# Substitutions in a minibinder against a head-tail adaptor protein

The target is a head-tail adaptor protein from Bacillota.

Target sequence: MKKRSLKKFHIKTYSAVKDDEGNIIEAYSDEANEDVALIWPASSKLQVELYGMRVNGILNMHYYGSLAIKEHDMINYEGISYKVISIQKFKRFKAIGIEKI

Starting minibinder: SRRVRRRVLRLVRERARRAGIALEDAIDDGDDPMAKTAFAMVFDPDDELMDLFDEIYETDDPERARRALRRLERRVAELNQ

All structures and binding effects here come from a computer model, not from measurement.

## The loop before helix 2

The first candidate, p.Asp25Ile, is predicted to impair binding. In the starting binder, Asp25 forms a salt bridge with target Lys45, whereas isoleucine only grazes target Leu46. Binder Ala26 comes to rest against Lys45, and binder Glu24 loses its hydrogen bond and packing with target Ser44. A branched, nonpolar residue may change how this loop sits. The starting sequence remains the working design.

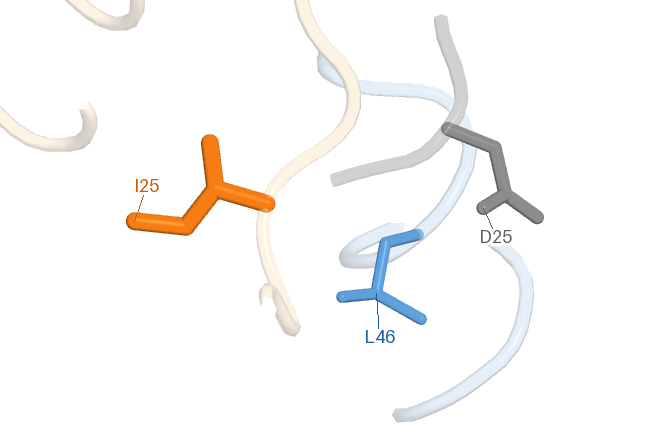
The p.Asp25Ile site near target Leu46, with the old binder laid onto the new pose, the old side chain gray, the new one orange and the target blue. Dashes in these pictures mark polar contacts in a single prediction; the text follows the consensus of the predictions, so the two can differ.

Further along the loop, p.Asp31Met is also predicted to impair binding. The aspartate lies at the fringe of target Lys3 and Arg4, and the methionine variant cannot be placed reliably. An acid may suit this basic patch even without close contact, and Asp31 stays.

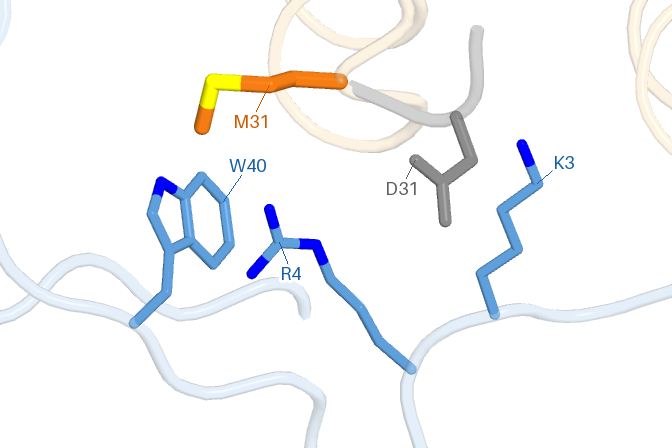
The p.Asp31Met variant laid onto the earlier pose, beside target Lys3, Arg4 and Trp40.

## Helices 2 and 3 and their flanking loops

The pair p.Met41Gln + p.Tyr57Leu is predicted to impair binding and is set aside. Met41, in binder helix 2, rests against target Phe90, while Tyr57, in helix 3, has no consistent partner on the target. The variant's pose is uncertain, and this candidate alone cannot tell us which substitution is responsible.

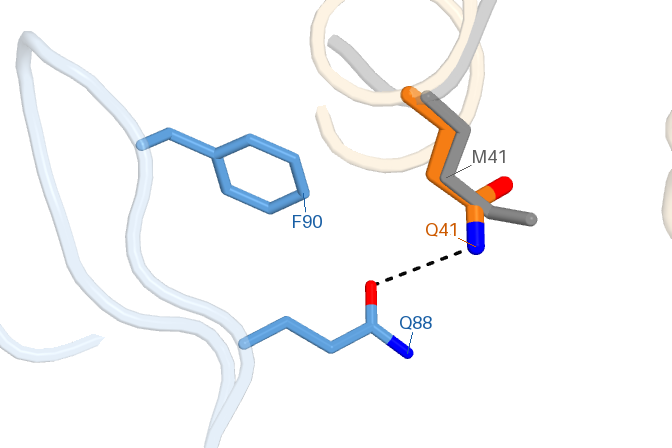
The p.Met41Gln site with target Gln88 and Phe90.

Back in the loop, p.Ala22Leu + p.Leu23Tyr is predicted to improve binding. Both original residues brush target Leu46, and neither replacement holds a steady contact. Elsewhere, binder Asp44 gains a backbone hydrogen bond with target Lys91, while binder Glu24 stops packing against target Ser44 and binder Asp25 loses its bridge to target Lys45. The benefit may be indirect, and it cannot be assigned to either substitution. Both enter the working design.

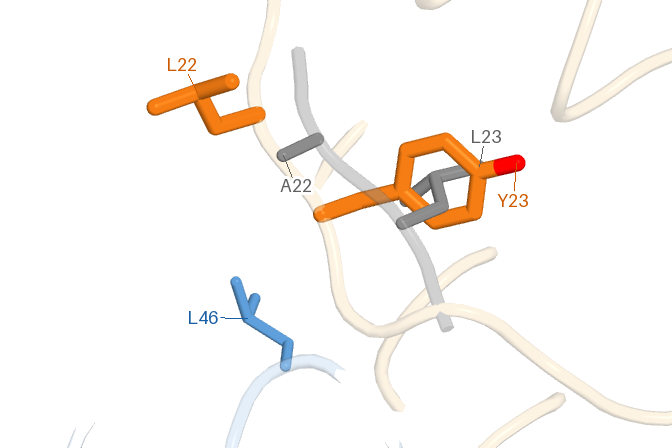
The p.Ala22Leu + p.Leu23Tyr sites with target Leu46.

On this new background, p.Asp25Ile is again predicted to impair binding. This time neither side chain engages the target steadily, so a lost salt bridge cannot explain both results. Binder Asp31 loses a backbone hydrogen bond to target Arg4, which fits an effect on loop shape. Asp25 is retained.

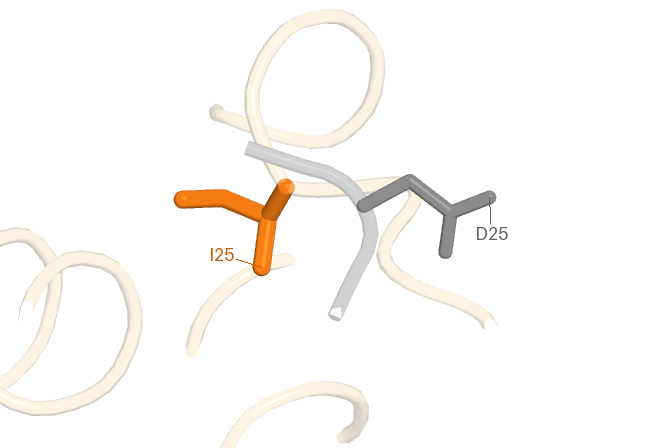
The p.Asp25Ile site, with the old binder laid onto the new pose and no target residue near enough to draw.

In helix 3, p.Asp47Tyr + p.Asp51Gln is predicted to impair binding severely. Both aspartates form salt bridges with target Arg92, and Asp47 adds packing and a backbone hydrogen bond to the same residue. The variant has no dependable pose. Removing two negative charges around one arginine is a plausible cause, though their shares cannot be separated. Both acids stay.

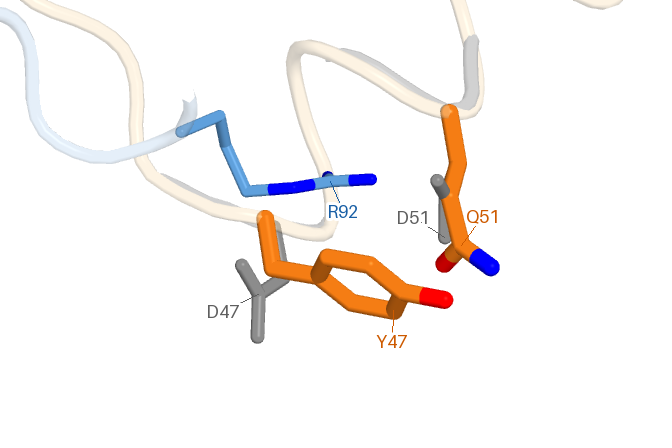
The p.Asp47Tyr + p.Asp51Gln variant laid onto the earlier pose, around target Arg92.

The candidate p.Met34Arg + p.Ile56Leu is predicted to impair binding greatly and is dropped. Met34, in binder helix 2, lies against target Trp40, whereas Ile56, in helix 3, makes no lasting target contact. The variant cannot be positioned with confidence. I suspect the exchange of a flexible, nonpolar side chain for a longer, charged one, but an effect of Leu56 on the binder's fold is not excluded.

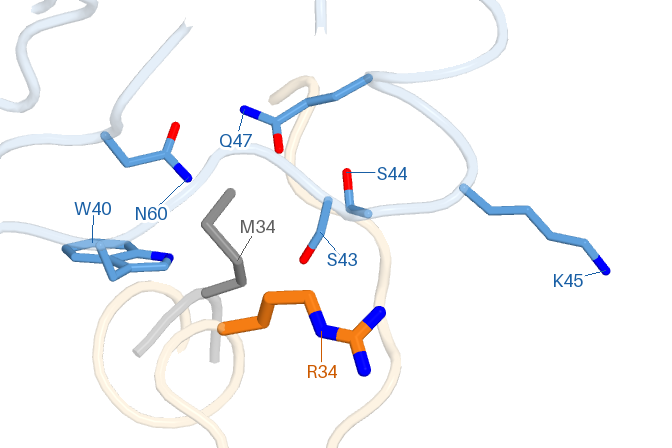
The p.Met34Arg site among target Trp40, Ser43, Ser44, Lys45, Gln47 and Asn60.

Two loop substitutions, p.Glu24Phe + p.Asp46Asn, are together predicted to impair binding. Binder Glu24 hydrogen-bonds to target Ser44 and leans on target Leu46. Phenylalanine keeps neither contact, although binder Tyr23 and Ala26 now meet Leu46. Binder Asp46 skims target Lys91 and Arg92, and asparagine skims only Lys91.

The binder also loses the backbone bond from Asp31 to target Arg4 and the packing of Lys36 against target Tyr64. Either substitution could be responsible, and neither is kept.

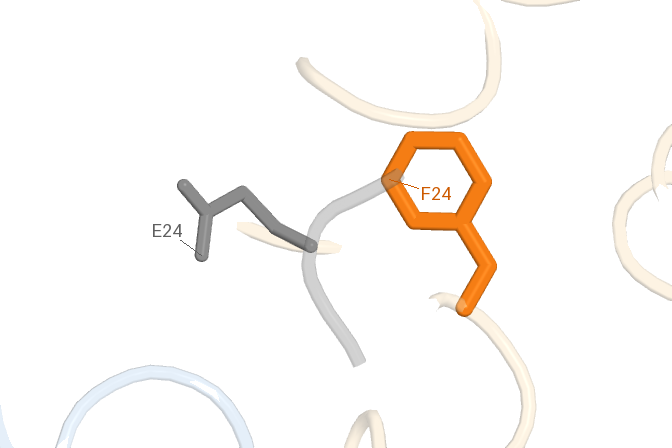
The p.Glu24Phe site, with the old binder laid onto the new pose and no target residue within drawing range.

Next, p.Pro33Phe + p.Asp47Ile is predicted to impair binding sharply. Pro33, in binder helix 2, nestles among target Arg4, Leu38 and Trp40, while binder Asp47 holds target Arg92. No reliable pose emerges. Phenylalanine may be too large for the proline's niche, and isoleucine cannot form a salt bridge, so both are suspect. The working design is unchanged.

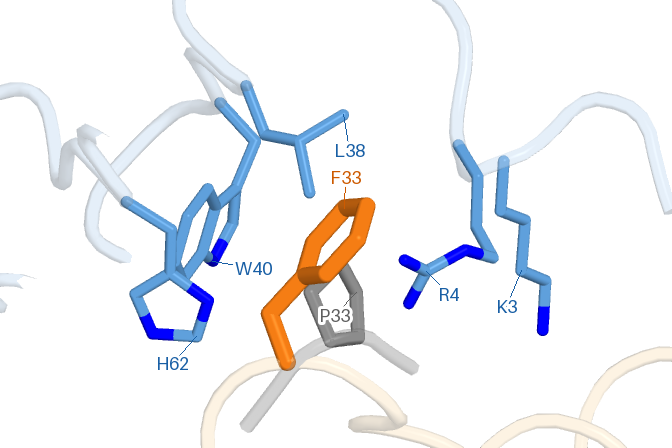
The p.Pro33Phe site with target Lys3, Arg4, Leu38, Trp40 and His62.

Within helix 2, p.Thr37Asn + p.Ala40Trp is likewise predicted to impair binding severely. Binder Thr37 hydrogen-bonds to target His62, and binder Ala40 sits against target Phe90 and Phe93. The variant's placement is unresolved. Tryptophan may crowd a space that suits a methyl group, or asparagine may miss the threonine's bonding geometry. Neither is carried forward.

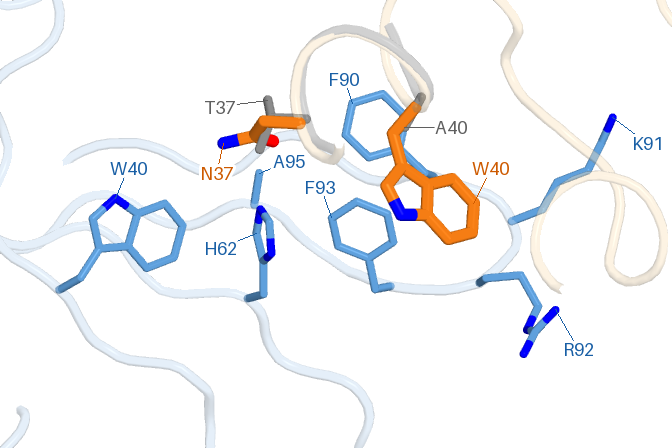
The p.Thr37Asn + p.Ala40Trp variant laid onto the earlier pose, with target residues including His62, Phe90 and Phe93.

Taken alone, p.Tyr57Leu is predicted to impair binding greatly. In the current working design, this helix 3 tyrosine packs against target Met1, and with leucine the binder has no trustworthy pose. The earlier pair containing this substitution also fares worse, on a background where Tyr57 has no steady target contact, so the ring may support the binder's own structure too. Tyr57 stays.

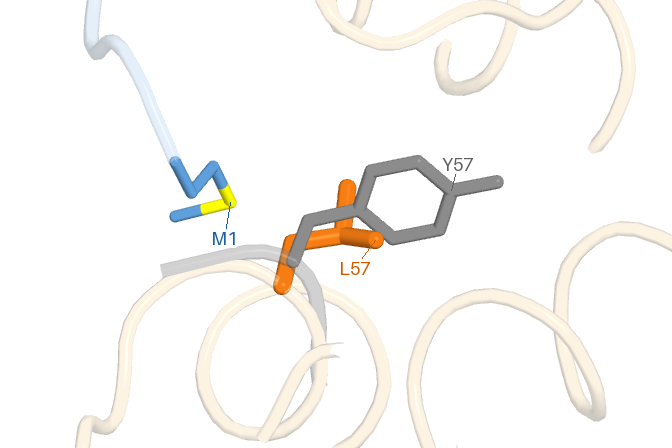
The p.Tyr57Leu site beside target Met1.

The other half of that pair, p.Met41Gln, is predicted to improve binding and joins the working design. Glutamine preserves the packing against target Phe90 and adds a hydrogen bond to target Gln88. Binder Met50 also gains contact with target Phe93, while the backbone bond from binder Asp31 to target Arg4 is lost.

Glutamine has roughly methionine's reach but ends in an amide, which seems to suit a site with both an aromatic ring and a polar partner. In the paired candidate, p.Tyr57Leu probably masks this benefit.

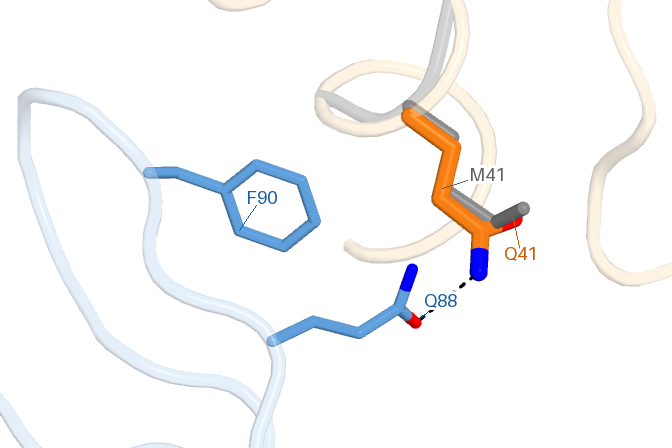
The p.Met41Gln substitution beside target Gln88 and Phe90.

## The target surface from Trp40 to Glu49

The loop substitution p.Glu24Arg is predicted to improve binding. At this stage binder Glu24 simply rests against target Leu46, whereas arginine forms a salt bridge with target Glu49. Placing a long, positive side chain near that acid is the likely advantage.

Other contacts shift as well. Binder Gly30 gains a backbone hydrogen bond to target Arg4, binder Lys36 moves its packing from target Tyr64 to Met1, and binder Asp44 moves its packing from target Lys91 to Phe90. Binder Asp47 no longer packs against target Arg92. Arg24 is carried forward.

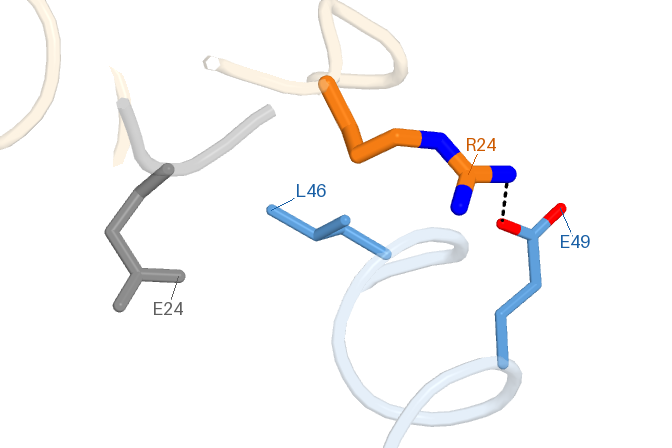
The p.Glu24Arg site with target Leu46 and Glu49, the old binder laid onto the new pose.

Combining p.Arg24His + p.Met34Arg is predicted to impair binding heavily. It replaces both the arginine that bridges to target Glu49 and the methionine that covers target Trp40, leaving no convincing pose. Histidine is shorter and mostly neutral, so it probably replaces arginine poorly. Both candidates containing Arg34 fare much worse, but neither isolates it. The working design keeps Arg24 and Met34.

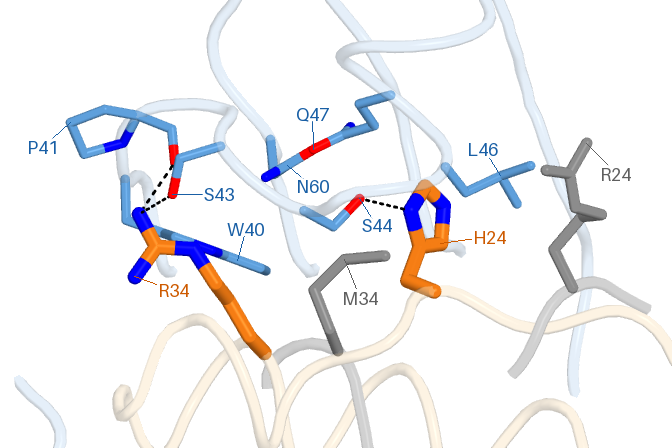
The p.Arg24His + p.Met34Arg sites, with target residues including Trp40, Ser44 and Leu46.

## Around target Lys91, Trp40 and the N-terminus

In the loop between helices 2 and 3, p.Pro45Gln is predicted to leave binding about the same. Proline lies against target Lys91, which glutamine only brushes. Binder Asp47 also loses its packing there, but binder Asp44 picks up Lys91 and binder Thr37 meets target Phe90. These exchanges may roughly cancel, and Pro45 is retained.

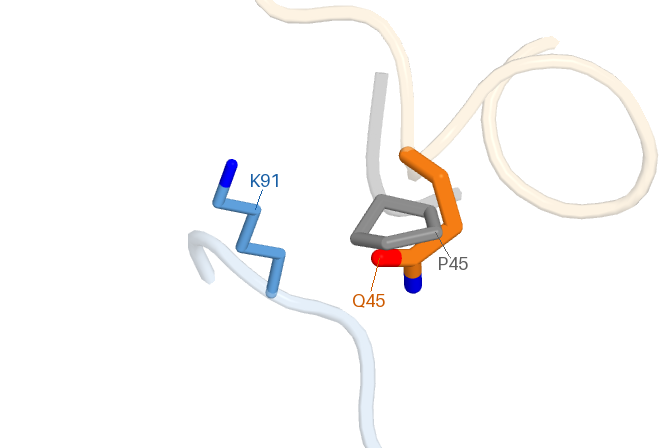
The p.Pro45Gln site beside target Lys91.

The single substitution p.Met34Trp is predicted to impair binding severely. Tryptophan keeps the contact with target Trp40 and extends to target Ser43 and Ser44, while binder Asp44 gains a backbone hydrogen bond with target Lys91. However, the binder loses backbone bonds from Gly30 to target Arg4 and from Pro33 to target His62, along with Lys36's packing against target Met1. The bulky ring may gain local contact at the cost of unseating helix 2. Met34 stays.

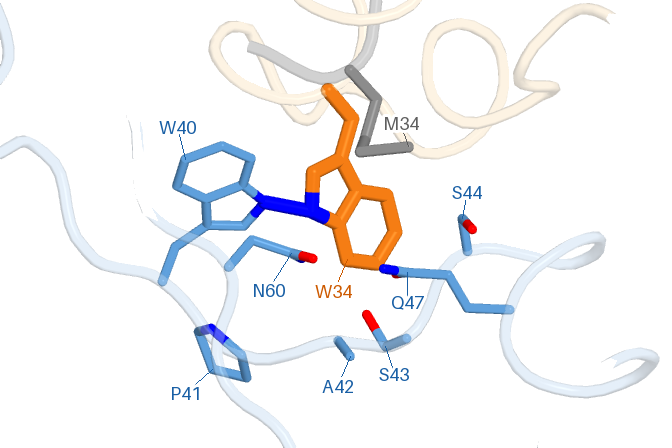
The p.Met34Trp site, with target residues including Trp40, Ser43 and Ser44.

In helix 3, p.Glu58Pro is predicted to impair binding greatly and is not kept. Glutamate only grazes target Met1 and Lys2, and proline grazes Met1, so direct contacts explain little. Binder Asp47 regains packing against target Arg92, but the same contacts of binder Gly30, Pro33 and Lys36 disappear as with Trp34. Proline lacks a backbone amide hydrogen and may distort the helix, disturbing the interface at a distance.

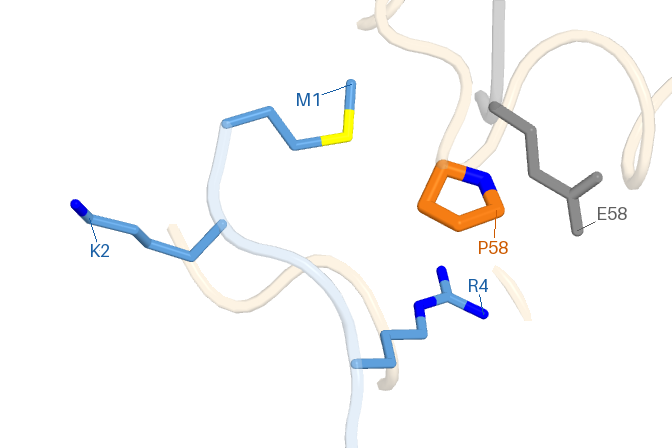
The p.Glu58Pro site with target Met1, Lys2 and Arg4.

## The interface as a whole

The best design carries p.Ala22Leu + p.Leu23Tyr + p.Glu24Arg + p.Met41Gln. Together these are predicted to improve binding greatly over the start, and the interface is modelled with confidence.

Final sequence: SRRVRRRVLRLVRERARRAGILYRDAIDDGDDPMAKTAFAQVFDPDDELMDLFDEIYETDDPERARRALRRLERRVAELNQ

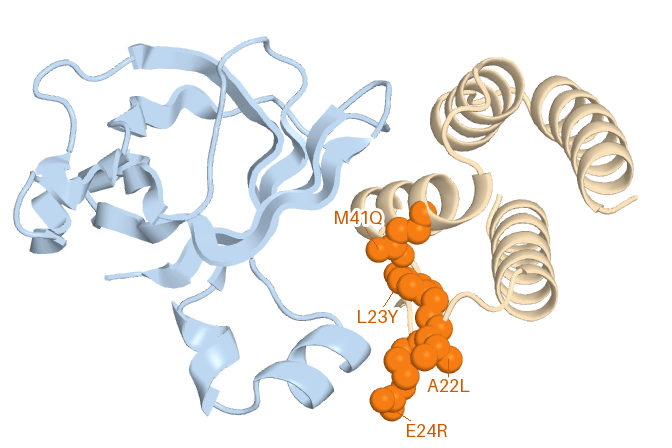
The final complex, with the target pale blue, the binder pale orange and side chains that differ from the start as orange spheres.

The predictions favor a helix 2 that meets the target's aromatic surface with modestly sized side chains. Binder Pro33 fits against target Arg4, Leu38 and Trp40, flexible Met34 against Trp40, and small Ala40 against Phe90 and Phe93. Polar groups complete this face, with binder Lys36, Thr37 and Gln41 hydrogen-bonding to target Tyr64, His62 and Gln88, respectively.

Around that core, the models favor complementary charges: binder Arg24 for target Glu49, Asp47 for target Lys91 and Arg92, and Asp51 for target Arg92. Binder Asp60 also pairs with target Lys2, though no candidate tests it. The binder's Leu22 and Tyr23 are favored as a pair, as are its aspartates at 25 and 31 and its tyrosine at 57, perhaps partly for structural reasons. Position 45 tolerates glutamine.

The predictions argue against isoleucine at binder position 25, methionine at 31, tryptophan at 34, leucine at 57 and proline at 58. On the less certain evidence of paired substitutions, they also disfavor arginine at 34, large rings at 33 or 40, and removal of the acids around target Arg92.